The binder covers a patch of a glutamine amidotransferase domain-containing protein from a Candidatus Rokubacteria bacterium. This surface is mostly loops, including the start of the chain, bordered by helices and short stretches of strand.

Target sequence: MEVARVGIVGDFDAGYEIHHTSDRALAQLGLRPQWVASSEVSAQRPEERLAGYAGLLIAPASRPYRSIAGVHAAIRFARERGVPLVGT

Starting nanobody: QVQLQESGGGLVQPGGSLRLSCAASGSSISNYRLGWYRQPPGKQREWVATINTKGEPLYADSVKGRFAISRDNAKNTVYLQMNDLKPEDTAVYYCNAIIGLLESWGQGTQVTVSS

Structure prediction before any mutation:
Amino acid sequence: MEVARVGIVGDFDAGYEIHHTSDRALAQLGLRPQWVASSEVSAQRPEERLAGYAGLLIAPASRPYRSIAGVHAAIRFARERGVPLVGT
Amino acid sequence: QVQLQESGGGLVQPGGSLRLSCAASGSSISNYRLGWYRQPPGKQREWVATINTKGEPLYADSVKGRFAISRDNAKNTVYLQMNDLKPEDTAVYYCNAIIGLLESWGQGTQVTVSS
């Protein structure tokens, strides 16, 4: 069995406990969390950054996302491609 | 658990074609999201193409129009047809299968495009 990577789409903030909690929860489930900044998601071609993840989690924001368009594109990608998505 | 084995790699001249196959065993691929990735010499592995459970493909910009991914659920196999090959397509090609939180990788097949 190989544990899949889960993309956490959001702008990691080391001072925001919810971001640490999200990271720890996925790790405790045996998943491999990987943060993907909102600005790293292309609004036009989200698959270039996201195609390799088994699932996505949209991290709650401590500040406005660097790219709200990137977050929207990640959500759309997950729906259209059948990728599991969790929002918190 | 699905096990994956790639084949069809080799040495080809620029402008040539190859068809890669990825035979799956241990489970049916019908509910898996499938993909092809490649690792060029000295570089990180990069995404090439995916095909979802509905058979809808997506491609990296660098291969659009030249490569075609397909799945044959009855033969438990995913394919990558590669046309108009270029030296920058030289890499080890890996297939990948994802269902739920499980991910499987093949061992890779070498593609070399050289004059």

Numbering is sequential along each chain and follows no antibody scheme. All structures and binding outcomes here are computed, and none has been measured. Each design is compared with the parent sequence, the best so far, which stays unless a replacement is stated. Mutations are always in the binder, whose three recognition loops are CDR1, CDR2 and CDR3.

## Design 1: I98K+S104T

What does I98K+S104T do in CDR3? It scores far below the parent sequence. I98 rests against target A54, while S104 has no steady contact, and the variant cannot be placed reliably. A charge beside that alanine may be costly, but the mutations are not tested separately.

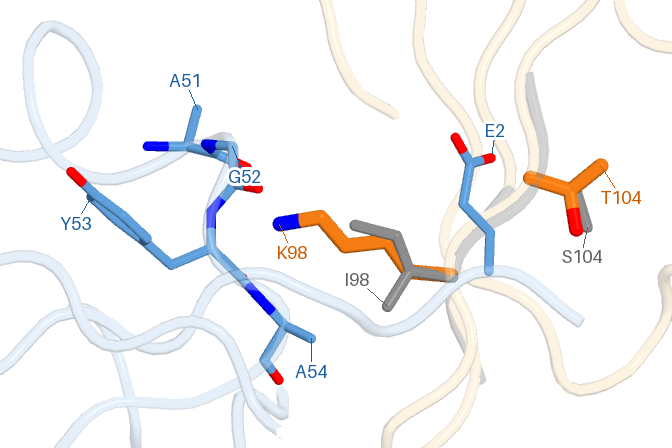
I98K+S104T laid onto the earlier pose near target G52, Y53 and A54, with old side chains gray, new ones orange and target residues blue. These views use one predicted model apiece and draw its polar contacts as dashes; the text follows the consensus of the predictions, so the two can differ.

## Design 2: P57Q

How does P57Q fare in CDR2? It brings a large predicted loss. P57 only grazes target R81, so contacts hardly explain why the binding mode becomes uncertain. Proline's rigid ring may hold the loop in shape.

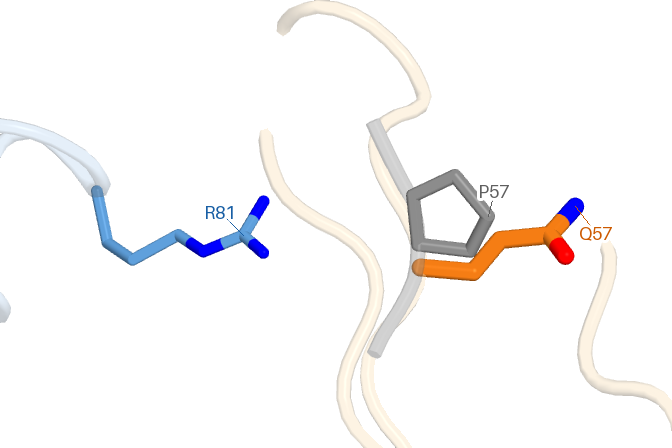
P57Q beside target R81.

## Design 3: L101F

What follows from L101F in CDR3? Predicted affinity is higher, and this becomes the parent sequence. L101 touches target L31 and forms a backbone hydrogen bond with target A4. Phenylalanine keeps both and also reaches target V6 and A54, although binder Y37 leaves target G52. The larger ring probably fills this hydrophobic patch more completely.

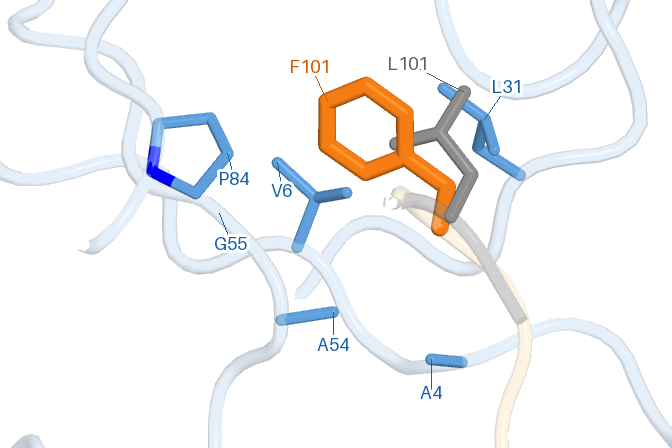
L101F among target A4, V6, L31 and A54.

## Design 4: I51V+F101N

And I51V+F101N, spanning CDR2 and CDR3? The pair ranks far lower, with no dependable placement. I51 merely brushes target R81, whereas F101 lies against target V6, L31 and A54. A small polar amide seems ill suited to those nonpolar neighbours, though I51V may contribute.

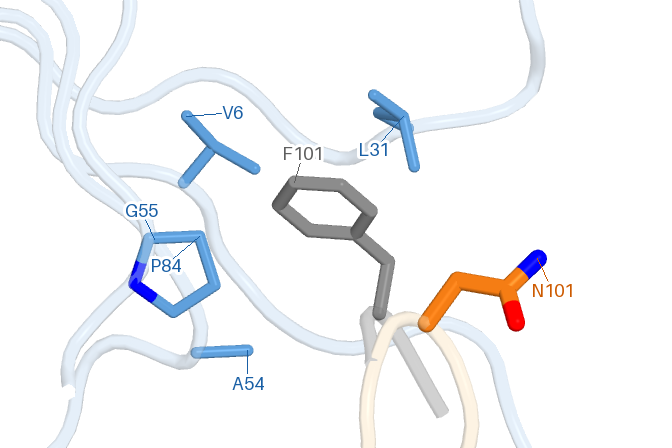
F101N laid onto the earlier pose near target V6, L31 and A54.

## Design 5: F101T

What about F101T alone? It is expected to hurt greatly, and the position of the binder becomes uncertain. Short, polar threonine probably cannot cover the target's hydrophobic patch as the ring does.

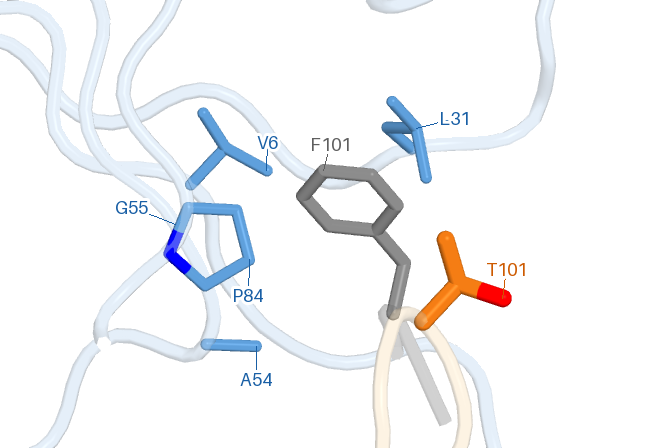
F101T laid onto the earlier pose near target V6, L31 and A54.

## Design 6: G55S+L58I

How does G55S+L58I in CDR2 compare? It scores above the parent sequence and replaces it. Binder position 55 has no steady contact before or after. L58 lies against target E47 and R81, while I58 meets target F77 and R81. Reaching that aromatic ring may help, but neither mutation can take sole credit.

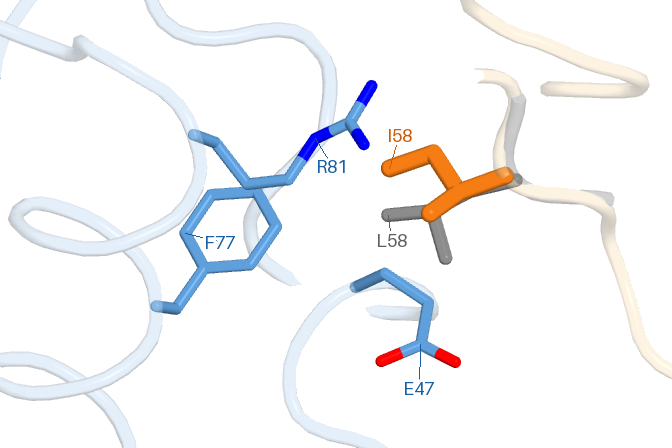
L58I beside target E47, F77 and R81.

## Design 7: G100L+F101L

What happens with G100L+F101L in CDR3? Predicted affinity is far lower, and no trustworthy complex emerges. G100 lightly touches target A54, and leucine there may crowd the site or restrict the loop. Leucine at 101 is compatible with the starting pose but gives up the ring's reach, so both mutations could matter.

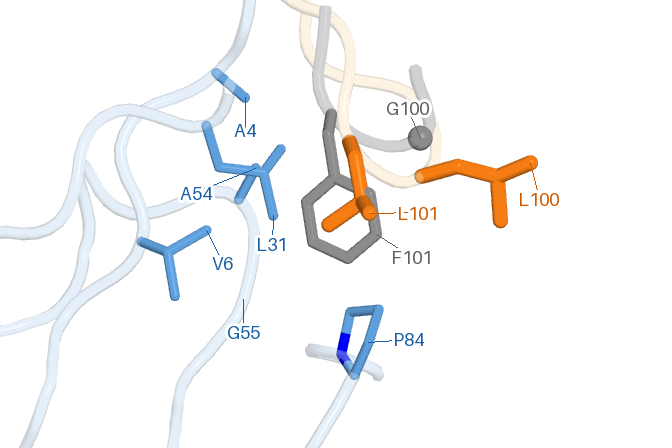
G100L+F101L near target A4, V6, L31 and A54.

## Design 8: I58Y

Where does I58Y in CDR2 rank? Far lower than the parent sequence. I58 nestles against target F77 and R81, while the tyrosine variant has no well-defined pose. Its ring may be too bulky for that space.

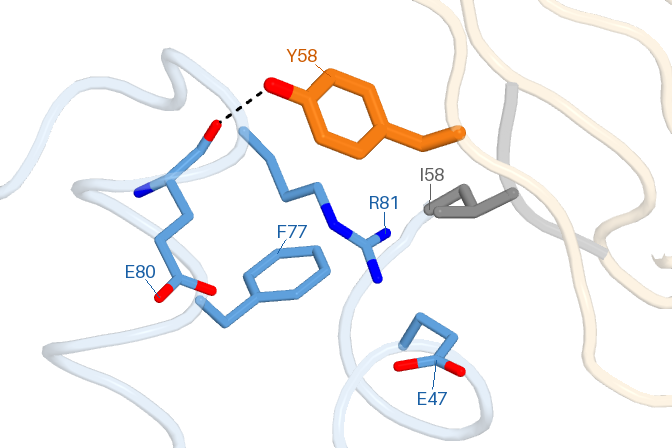
I58Y near target E47, F77 and R81.

## Design 9: E56H

What does E56H do in CDR2? It causes a large predicted loss. The backbone of E56 hydrogen-bonds to target R81, but histidine makes only glancing contact, and binder N52 also loses touch with R81. Glutamate's negative charge may help keep the loop beside the arginine.

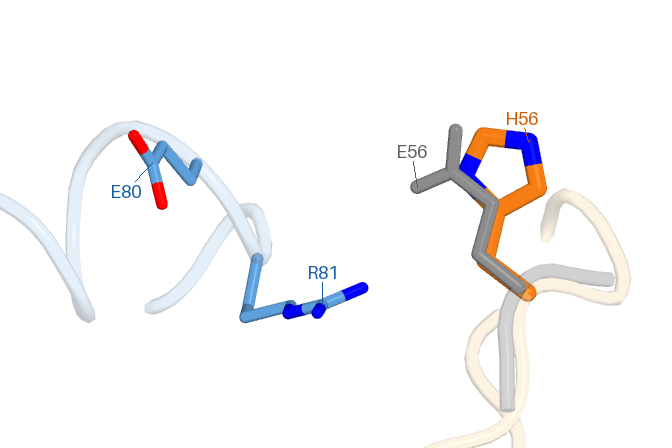
E56H beside target E80 and R81.

## Design 10: I98V

How does I98V fare in CDR3? It scores far below the parent sequence and cannot be positioned with confidence. Valine is just one carbon smaller, so the fit of I98 against target A54, or its support of the loop, appears exacting.

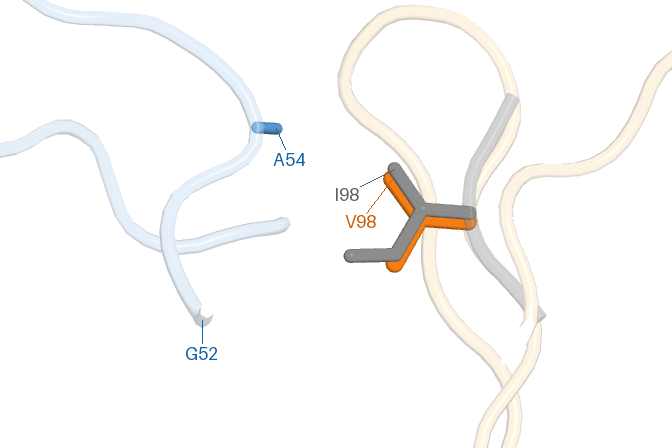
I98V near target G52 and A54.

## Design 11: F101V+S104R

What comes of F101V+S104R in CDR3? The pair is expected to hurt. V101 keeps the backbone bond to target A4 and the contact with L31, but falls short of target V6 and A54. R104 leans on target M1, which serine only skims, and binder N52 loses target R81. Reduced hydrophobic coverage is a plausible cause, though this design cannot separate the mutations.

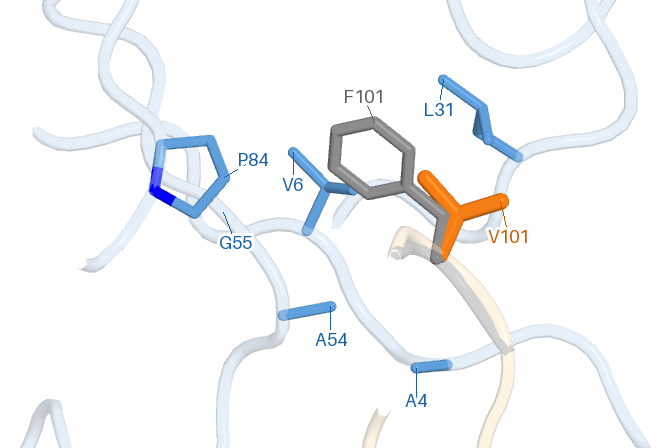
F101V among target A4, V6, L31 and A54.

## Design 12: E103Q

What is the effect of E103Q in CDR3? It gives a predicted gain and becomes the parent sequence. E103 forms a salt bridge with target R32 but sits near the like charge of target E2. Neutral glutamine keeps the backbone bond to E2 and the contact with target A4, and adds a further hydrogen bond to E2. Binder L102 gains target V3, while binder R33 loses its bond to the backbone of target Y53. Turning repulsion into hydrogen bonding apparently outweighs the lost salt bridge.

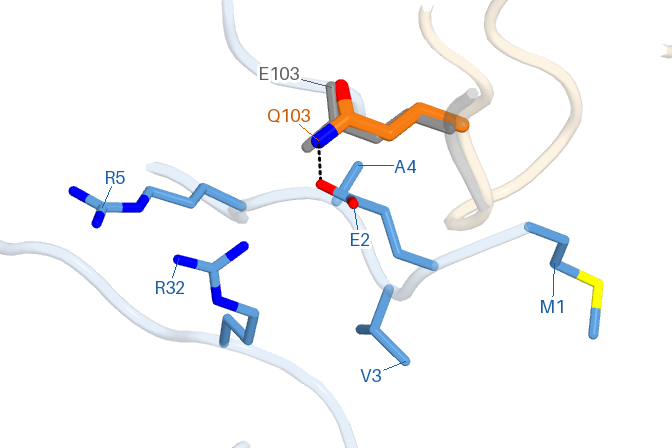
E103Q beside target E2, A4 and R32.

## Design 13: E56Y

How does E56Y compare in CDR2? It ranks far lower. Tyrosine lies against target R81, but the backbone hydrogen bond disappears. Binder N52 also loses R81, and binder F101 loses target P84. As with histidine, a ring seems a poor substitute for the acidic side chain.

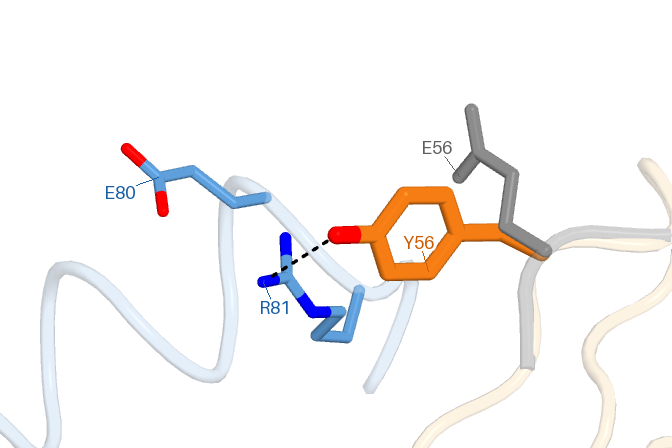
E56Y beside target E80 and R81.

## Design 14: L102M

What about L102M in CDR3? Predicted affinity is about the same. Methionine keeps leucine's contacts with target M1 and V3 and adds E2, while binder R33 regains its bond to target Y53. Either nonpolar side chain seems adequate here.

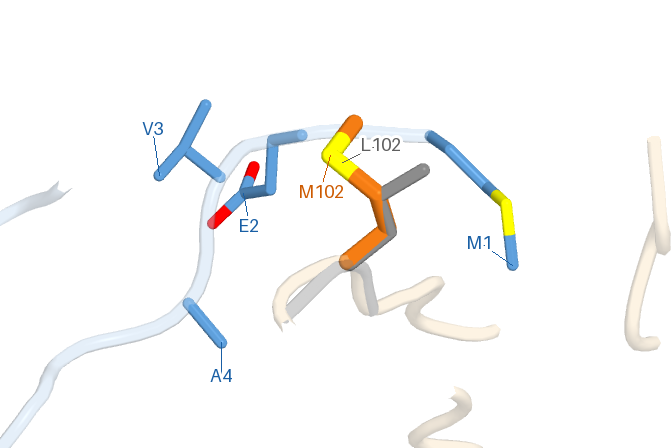
L102M along target M1, E2 and V3.

## Design 15: I58V

What does I58V do in CDR2? It is expected to hurt badly, leaving the pose unresolved. In this parent sequence, I58 touches target E47, F77 and R81. Valine may be too short to span them, and together with tyrosine it suggests a narrow size range.

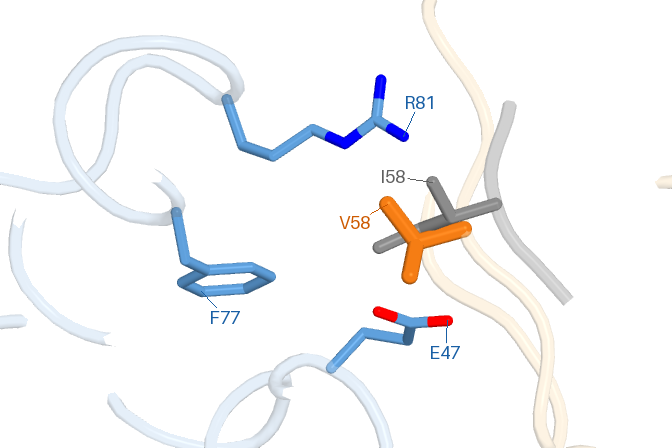
I58V near target E47, F77 and R81.

## Design 16: S104R

How does S104R fare on its own? It scores roughly level with the parent sequence. Arginine turns a faint touch on target M1 into a fuller contact, without evident benefit. This points to F101V as the likelier cause of the loss in design 11, although the parent sequence has since changed.

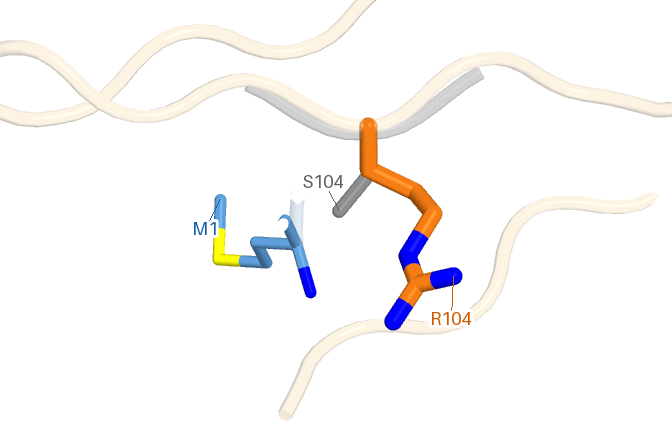
S104R beside target M1.

## Design 17: Q103Y

And Q103Y in CDR3? The result is a large predicted loss, with no reliable binding mode. Q103 hydrogen-bonds to target E2 and rests against A4. A rigid aromatic ring probably cannot reproduce the slim amide's fit.

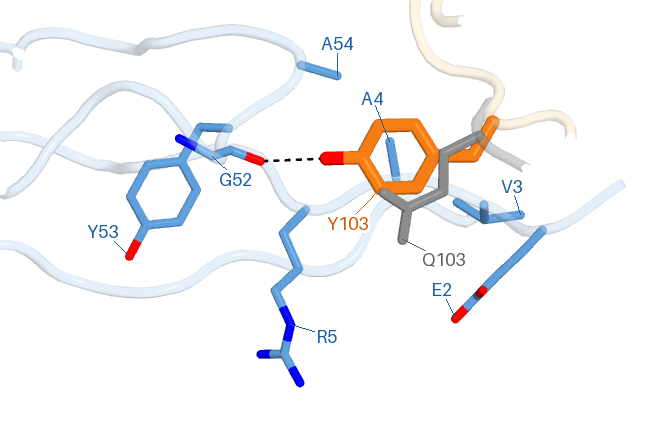
Q103Y near target E2, V3 and A4.

## Design 18: T50N

What follows from T50N in CDR2? It ranks about the same. Threonine is in marginal contact with target A51 and R81, whereas asparagine hydrogen-bonds to the A51 backbone and to R81. These bonds may only repay the cost of displacing water from the polar groups.

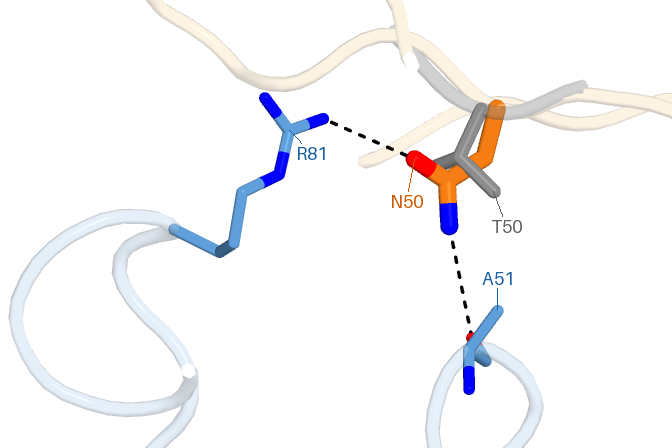
T50N beside target A51 and R81.

## Design 19: N52M

How does N52M compare in CDR2? Predicted affinity is essentially unchanged. Both side chains lie against target R81. Binder R33 gains a bond to the target Y53 backbone but loses side-chain contact with target A54 and V83, and binder F101 loses target P84. These shifts may offset one another.

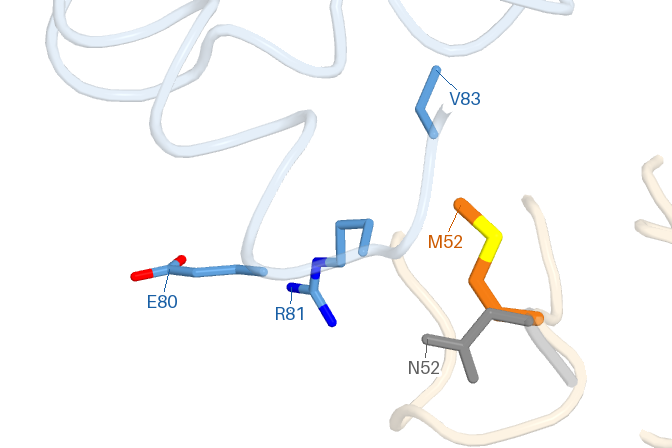
N52M near target E80, R81 and V83.

## What this target wants

The best design is design 12, which carries G55S+L58I+L101F+E103Q. It scores far above the starting nanobody, and its interface is predicted with confidence.

Final sequence: QVQLQESGGGLVQPGGSLRLSCAASGSSISNYRLGWYRQPPGKQREWVATINTKSEPIYADSVKGRFAISRDNAKNTVYLQMNDLKPEDTAVYYCNAIIGFLQSWGQGTQVTVSS

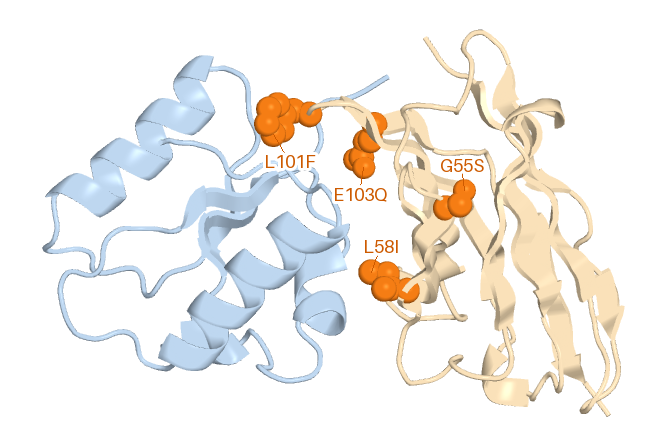
The final complex, with the target pale blue, the binder pale orange and the side chains that differ from the start as orange spheres.

In CDR3, the predictions favor a large hydrophobic side chain at 101, where phenylalanine covers target V6, L31, A54, P84 and V86. They favor isoleucine at 98 against target A54, and neutral glutamine at 103 beside target E2. Backbone bonds from 101 and 103 tie this loop to target A4 and E2.

In CDR2, they favor isoleucine at 58 (introduced together with serine at 55) against target E47, F77 and R81, with glutamate kept at 56 and proline at 57. Binder R33, W47 and D61 also contact the target, but are never varied.

The predictions argue against small or polar residues at 101, shortening 98 or 58, rings at 56, 58 or 103, and a negative charge next to target E2. Positions 50, 52, 102 and 104 tolerate the single mutations tried, but added contacts there bring no predicted gain.